# Side-chain swaps in a nanobody against a Dyella VOC family protein

A surface that mixes oily side chains with charges and exposed backbone poses a double problem: a binder has to cover the nonpolar patches without stranding polar groups away from water. This site, on a VOC family protein from an unclassified Dyella, was such a surface, with methionines and valines scattered among acidic and basic residues.

Target sequence: MDVTAYLMFDGRCEEAFQFYERCLGGKIQRLVRYSDMPDCPPEMKQAVGDRIAHVNLKVDGCMLMGSDSGDPQKYPHEGYKGFSVCINSQDVDQAEKVFQALSEQATTITMPLSKTSWSERFGMLVDRYGVEWMVNVDMRG

Starting nanobody sequence: QVQLQESGGGLVQAGGSLRLSCAASGNIEVGVVMGWYRQAPGKEREFVAAIALNGGILYADSVKGRFTISRDNAKNTVYLQMNSLKPEDTAVYYCASLLEGYWGQGTQVTVSS

Residues were numbered sequentially along each chain, not by an antibody scheme. Every structure and every effect on binding was computed rather than measured.

## Asparagine 54 to isoleucine, glycine 56 to glutamine

This pair of CDR2 swaps left predicted binding essentially unchanged. Binder Asn54 had hydrogen-bonded to target Tyr34, Ser67 and the Asp68 backbone. Isoleucine could not make those bonds, but it stayed against target Met8 and reached Tyr6, while binder Gln56 bonded to the backbone of target Gly70. The gains may have offset the losses, and the starting design was kept.

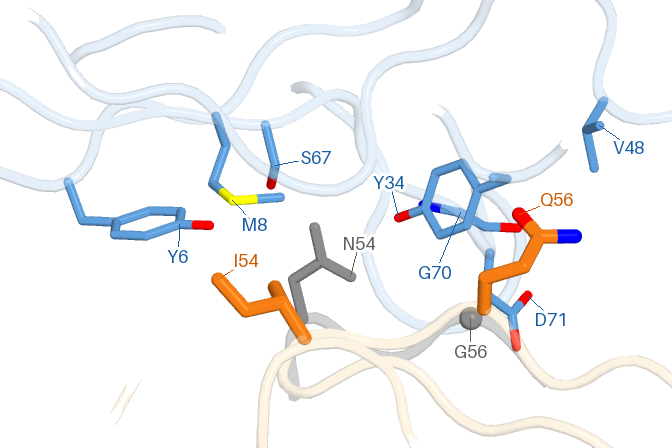
Asparagine 54 to isoleucine and glycine 56 to glutamine, with old side chains gray, new ones orange, and target residues including Tyr6, Met8 and Gly70 blue. Dashes in these pictures mark polar contacts in a single prediction; the discussion ignores those that don't recur across predictions.

## Leucine 53 to aspartate

Aspartate at this CDR2 position greatly reduced predicted binding. The leucine had made no steady target contact and the mutant could not be placed reliably, so contacts did not explain the loss. One possibility was the cost of stripping water from a charge near the interface.

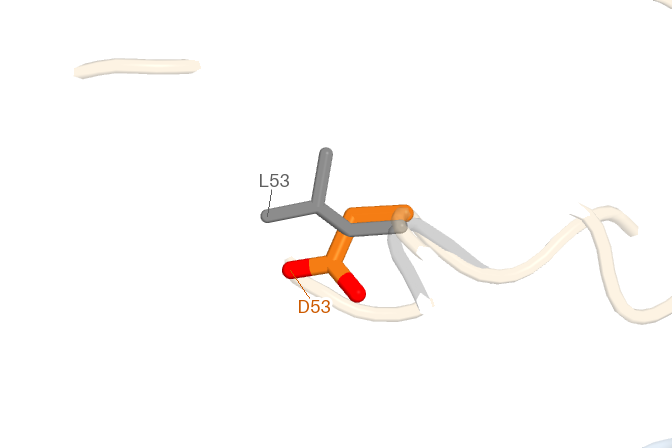
Leucine 53 to aspartate, laid onto the earlier design's pose, with no target residue close enough to draw.

## Valine 30 to serine

Predicted binding held steady with serine in this CDR1 position. Neither side chain engaged the target consistently, which probably explained the tolerance. The swap was not kept.

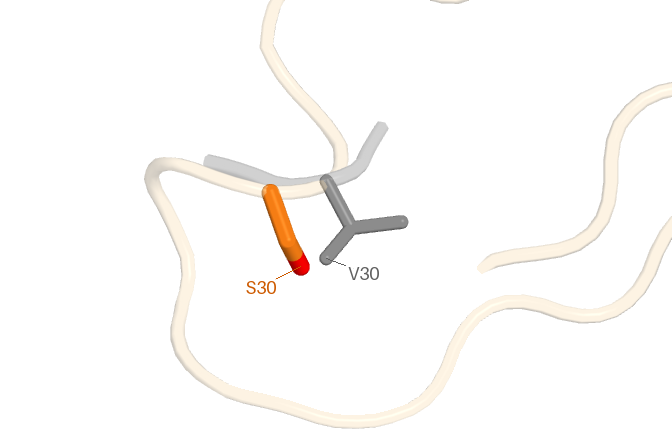
Valine 30 to serine, with no target residue near enough to show.

## Isoleucine 57 to aspartate

This CDR2 swap made no real difference to predicted binding and was set aside. Where isoleucine had lacked a partner, aspartate formed a salt bridge with target Lys74, but it also sat near the like-charged target Asp71. The binder's Gly55 backbone gained a hydrogen bond to target Tyr75, while its Asn54 lost one to target Ser67. These effects plausibly cancelled.

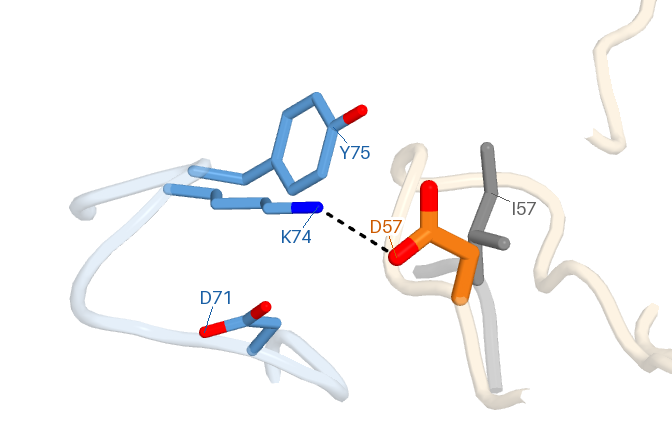
Isoleucine 57 to aspartate beside target Asp71, Lys74 and Tyr75.

## Valine 33 to isoleucine, isoleucine 57 to aspartate

With both swaps, predicted binding was unchanged. In CDR1, the longer Ile33 rested against target Tyr34 and Ala53, which valine had only grazed. Binder Asp57 again paired with target Lys74, but binder Asn54 lost its hydrogen bond to target Tyr34. The starting design stayed in place.

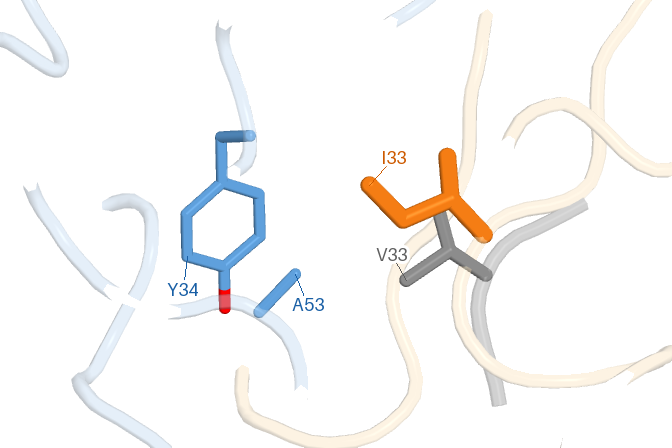
Valine 33 to isoleucine with target Tyr34 and Ala53.

## Asparagine 54 to serine

Shortening this side chain to serine neither improved nor reduced predicted binding, and asparagine was retained. Serine preserved the contact with target Met8 and the hydrogen bond to target Tyr34. It gave up the bonds to target Ser67 and Asp68, which suggested that they contributed little on balance.

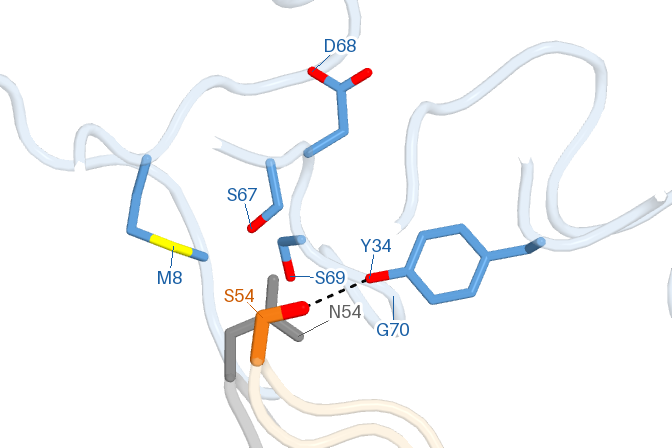
Asparagine 54 to serine among target Met8, Tyr34, Ser67 and Asp68.

## Asparagine 54 to threonine, isoleucine 57 to methionine, leucine 58 to asparagine, leucine 98 to phenylalanine

Together these swaps reduced predicted binding, and the mutant had no dependable pose. Binder Leu58 had covered target Met44 and Val48, and binder Leu98 had lain against target Met37. A polar amide or a bulky ring might have fitted those oily spots poorly, but no single swap could be blamed.

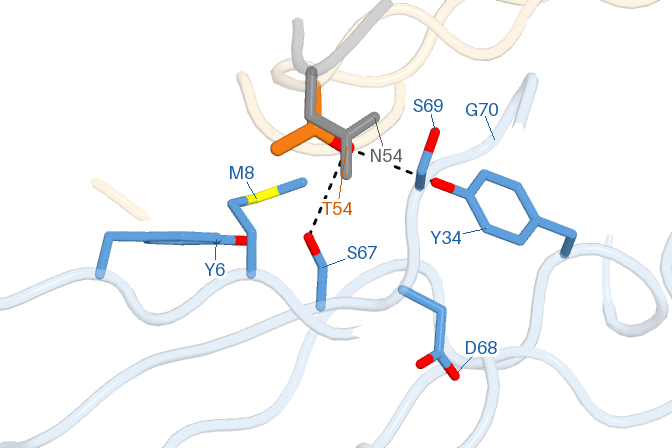
Asparagine 54 to threonine, with target residues including Tyr6, Met8, Tyr34 and Ser67.

## Glycine 56 to glutamate

Glutamate here left predicted binding about where it was. Glycine had only skimmed the neighbouring target loop, whereas glutamate lay against target Ser69 and Tyr75 and hydrogen-bonded to Ser69 and the backbone of Gly70 and Asp71. Those bonds may only have repaid the cost of dehydrating a carboxylate. The swap was dropped.

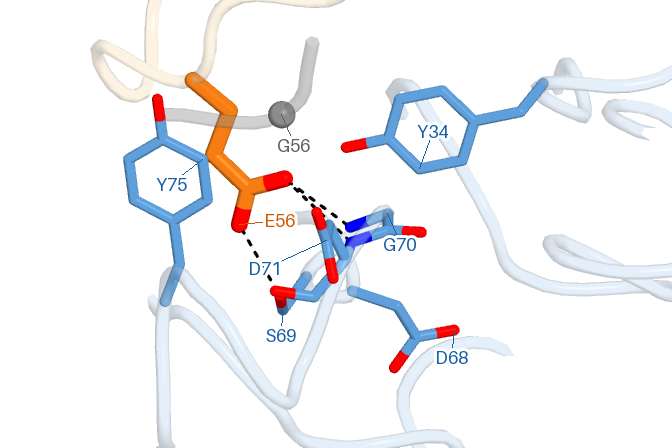
Glycine 56 to glutamate near target Ser69, Gly70, Asp71 and Tyr75.

## Valine 33 to isoleucine, glycine 55 to asparagine, glycine 56 to glutamine, isoleucine 57 to aspartate

Predicted binding improved with this combination, which became the best design so far. Binder Gln56 hydrogen-bonded to target Ser69 and leaned on Tyr75. Binder Asp57 paired with target Lys74 and bonded to Tyr75 through both backbone and side chain. The binder's Ile33 met target Ala53, while its Asn55 only brushed target Tyr75.

Nearby, binder Leu58 gained contact with target Tyr34, although binder Asn54 let go of target Met8 and its bond to Tyr34. Three of these swaps had appeared in neutral mutants and Asn55 was never tested alone, so the gain belonged to the set, perhaps through a better-shaped CDR2.

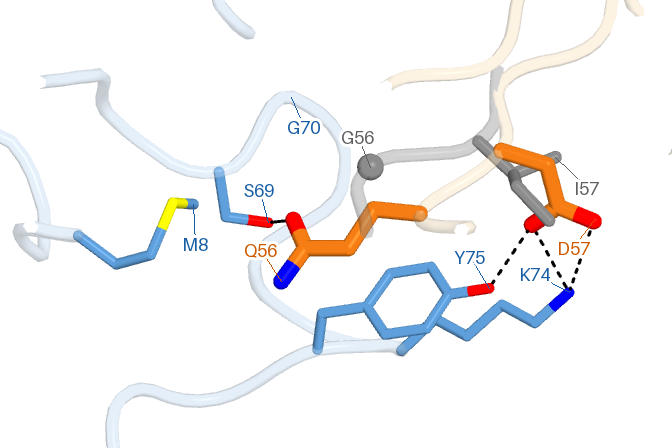
Glycine 56 to glutamine and isoleucine 57 to aspartate near target Ser69, Lys74 and Tyr75, with the old binder laid onto the new pose.

## Leucine 99 to proline

This single CDR3 swap greatly improved predicted binding and was carried forward. Leucine had touched target Val32 and His54 and made a backbone hydrogen bond to target Arg30. Proline kept only the Val32 contact, but other residues closed in: binder Val32 reached target Val32, binder Ile33 reached target Met37, and binder Leu53 reached target His54. Binder Glu29 lost its bond to target Asn56.

Proline is compact and restricts the backbone, so it may have set CDR3 in a shape that let the other loops settle closer.

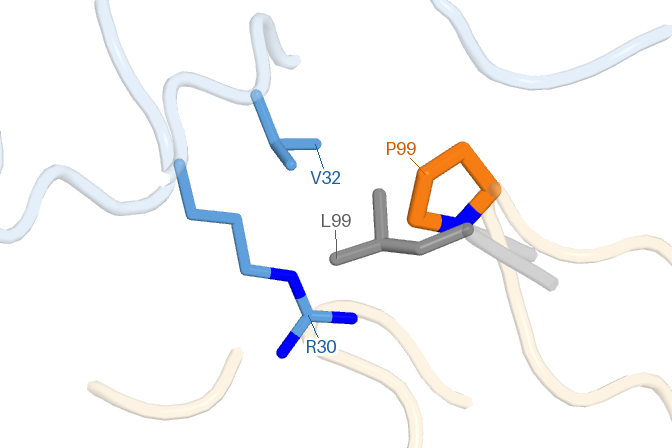
Leucine 99 to proline beside target Arg30 and Val32, with the old binder laid onto the new pose.

## Valine 32 to isoleucine, alanine 50 to valine, leucine 58 to phenylalanine, glutamate 100 to glutamine

Against the best design so far, this mutant's predicted binding was sharply reduced. Neutral Gln100 lost the salt bridge to target Arg30. The enlarged side chains all found partners, Ile32 at target Ala53 and His54, Val50 at target Met37, and Phe58 at target Tyr34, Met44 and Val48. However, position 32 no longer touched target Arg30 or Val32, and binder Ile33 and Leu53 lost their newly gained contacts. The missing charge, crowding or both could have been responsible.

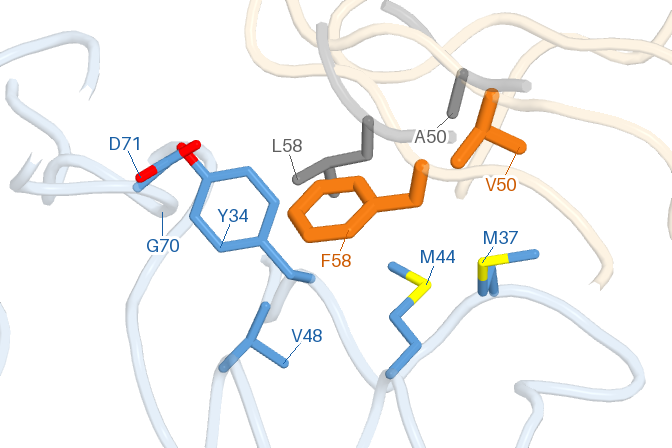
Leucine 58 to phenylalanine and alanine 50 to valine near target Tyr34, Met37, Met44 and Val48.

## Valine 32 to alanine, leucine 53 to threonine, asparagine 54 to serine, proline 99 to leucine

Predicted binding was reduced by these swaps. Binder Val32 had fitted among target Arg30, Val32, Ala53 and His54, and alanine held none of them. Binder Thr53 lost target His54, Ser54 kept only target Met8, and Leu99 touched target Val32 and Asp36. Thinner packing was a plausible cause, though removing the proline might have sufficed.

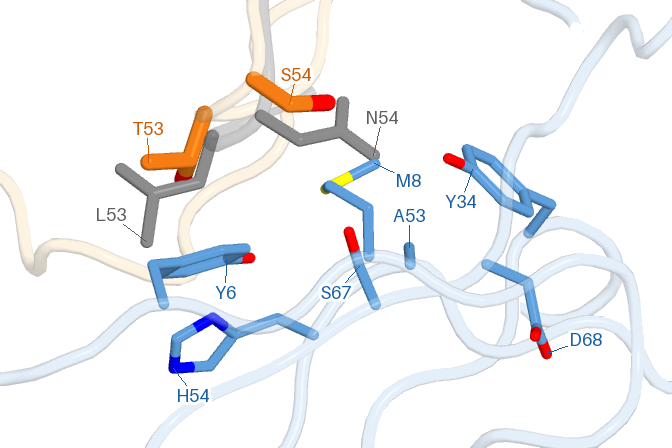
Asparagine 54 to serine and leucine 53 to threonine near target Tyr6, Met8, Tyr34 and His54.

## Tyrosine 59 to aspartate, leucine 98 to isoleucine

The two swaps improved predicted binding, giving a new best design so far. Ile98, which branches closer to the backbone than leucine, kept target Met37 and Pro38 and added Asp36. Binder Asp59, like the tyrosine before it, hardly reached the target. Elsewhere, binder Ile33 gained target Tyr34, binder Leu58 gained target Met37, and the binder's Asp57 backbone bonded to target Tyr75. A snugger fit around the target's Met37 seemed likely, but either swap could have produced it.

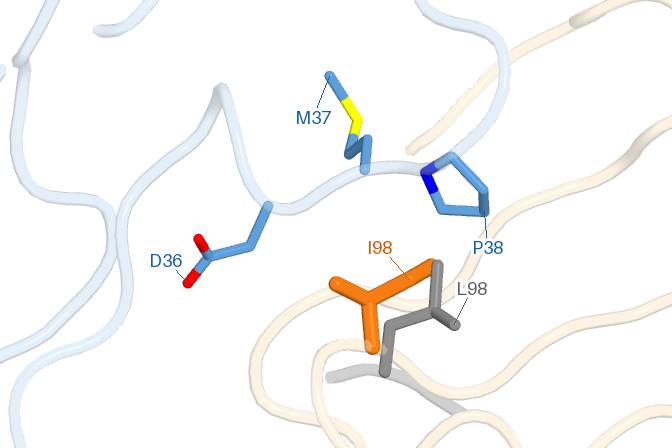
Leucine 98 to isoleucine with target Asp36, Met37 and Pro38.

## Leucine 53 to isoleucine, aspartate 57 to isoleucine

No clear change in predicted binding followed these swaps, and neither was kept. Binder Ile53 lay against target His54 just as leucine had. Binder Ile57 lost the salt bridge to target Lys74 and the side-chain bond to target Tyr75 but retained the backbone bond. The salt bridge thus appeared dispensable, as ion pairs open to water often are.

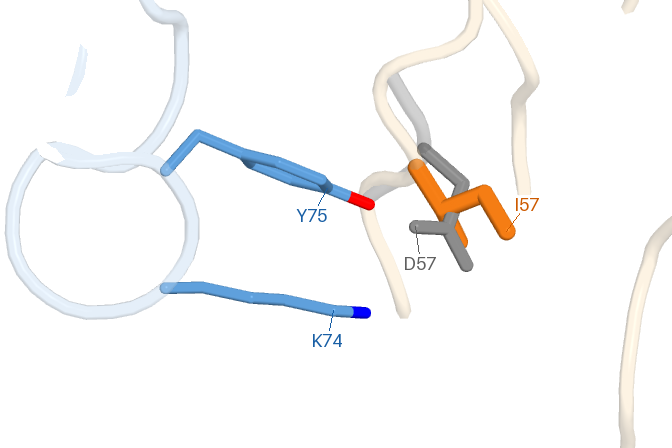
Aspartate 57 to isoleucine beside target Lys74 and Tyr75.

## Alanine 52 to valine, proline 99 to leucine

A large reduction in predicted binding came with this pair. Binder Leu99 regained target His54, but binder Val32 lost target Val32 and Ala53, and binder Ile33 lost target Tyr34. Binder Val52 found no lasting partner, where alanine had grazed that tyrosine. The result fitted the idea that proline helped seat CDR1, although Val52 may have contributed to the loss.

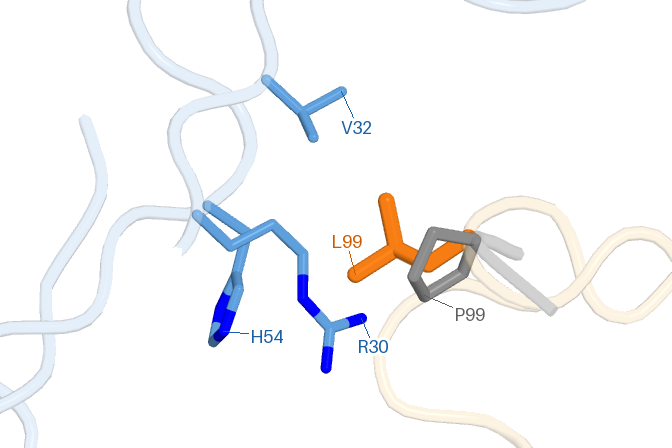
Proline 99 to leucine near target Arg30, Val32 and His54, with the old binder laid onto the new pose.

## Glutamate 29 to lysine, isoleucine 33 to glutamate, alanine 50 to serine, glutamate 100 to glutamine

Predicted binding was far weaker for this mutant, and no trustworthy pose emerged, leaving only the old contacts as clues. Binder Ile33 had nestled among target Tyr34, Met37 and Ala53, probably a poor place for a charge. Binder Glu29 had bonded to target Arg30 through its backbone and Glu100 through a salt bridge, so removing both acids and adding lysine may have turned attraction into repulsion. Binder Ala50 had scarcely met target Met37.

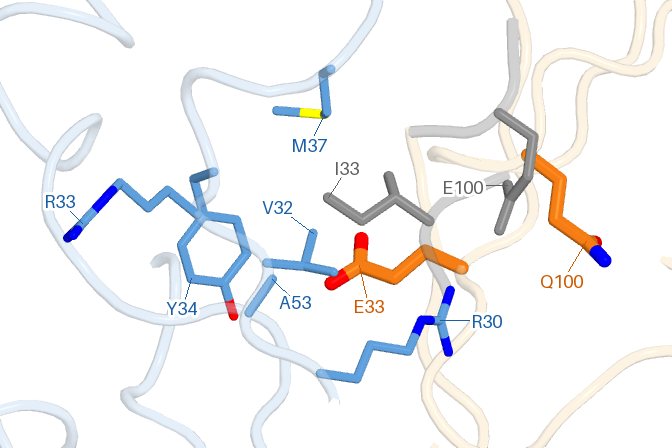
Isoleucine 33 to glutamate and glutamate 100 to glutamine, with target residues including Arg30, Tyr34, Met37 and Ala53.

## Isoleucine 98 to threonine

Threonine left predicted binding essentially unchanged, so isoleucine stayed. The smaller, similarly branched side chain still touched target Asp36 and Met37 but not Pro38, and binder Leu58 slipped off target Met37. The position apparently tolerated some polarity.

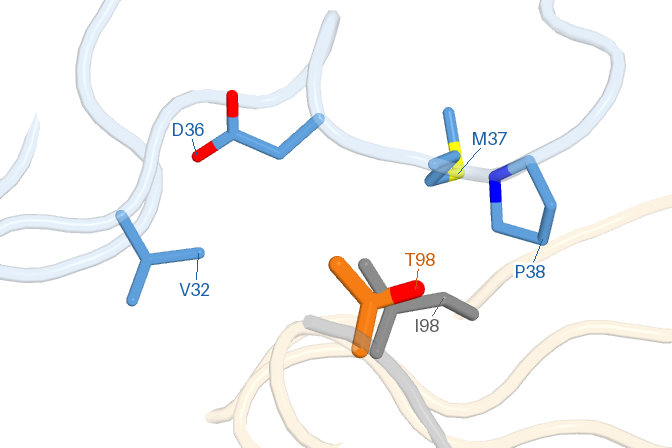
Isoleucine 98 to threonine with target Val32, Asp36, Met37 and Pro38.

## The resulting design and what the target favored

The best design overall came from tyrosine 59 to aspartate with leucine 98 to isoleucine, and it also carried Ile33, Asn55, Gln56, Asp57 and Pro99. Its predicted binding was greatly improved over the start, and its interface was modelled with confidence.

Final sequence: QVQLQESGGGLVQAGGSLRLSCAASGNIEVGVIMGWYRQAPGKEREFVAAIALNNQDLDADSVKGRFTISRDNAKNTVYLQMNSLKPEDTAVYYCASIPEGYWGQGTQVTVSS

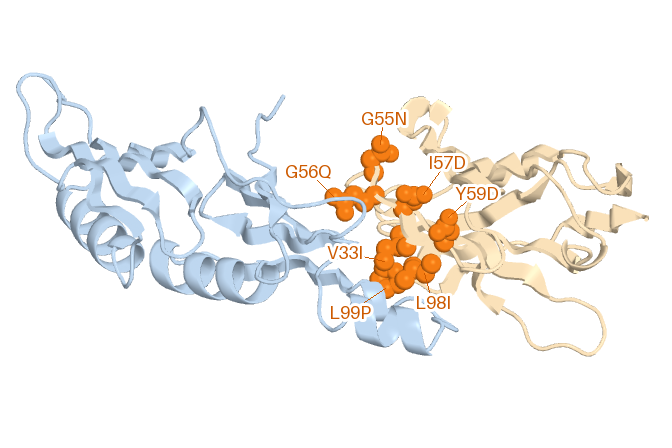
The whole final complex, with the target pale blue, the binder pale orange and side chains that differ from the start as orange spheres.

The predictions favored medium-sized nonpolar side chains across the target's Val32, Tyr34, Met37, Met44, Ala53 and His54, supplied by binder Val32, Ile33, Leu53, Leu58 and Ile98. Proline at 99 was the only swap to improve predicted binding on its own. In the framework, binder Tyr37 and Trp103 held target Pro38, Phe47 covered target Met37, Pro41 and Met44, and Arg45 paired with target Asp39, although none of these was varied.

Around that core, the favored design kept an acid at 100 facing target Arg30, and polar residues at 54, 56 and 57 along the target's Ser67 to Tyr75 stretch. Those three positions were forgiving, and extra hydrogen bonds or salt bridges there did not by themselves improve predicted binding.

The predictions argued most directly against aspartate at 53 and leucine in place of Pro99. Less certainly, because the swaps came in groups, they disfavored charging position 33, resizing Val32, replacing Leu58 with a polar or aromatic side chain, and neutralizing Glu100.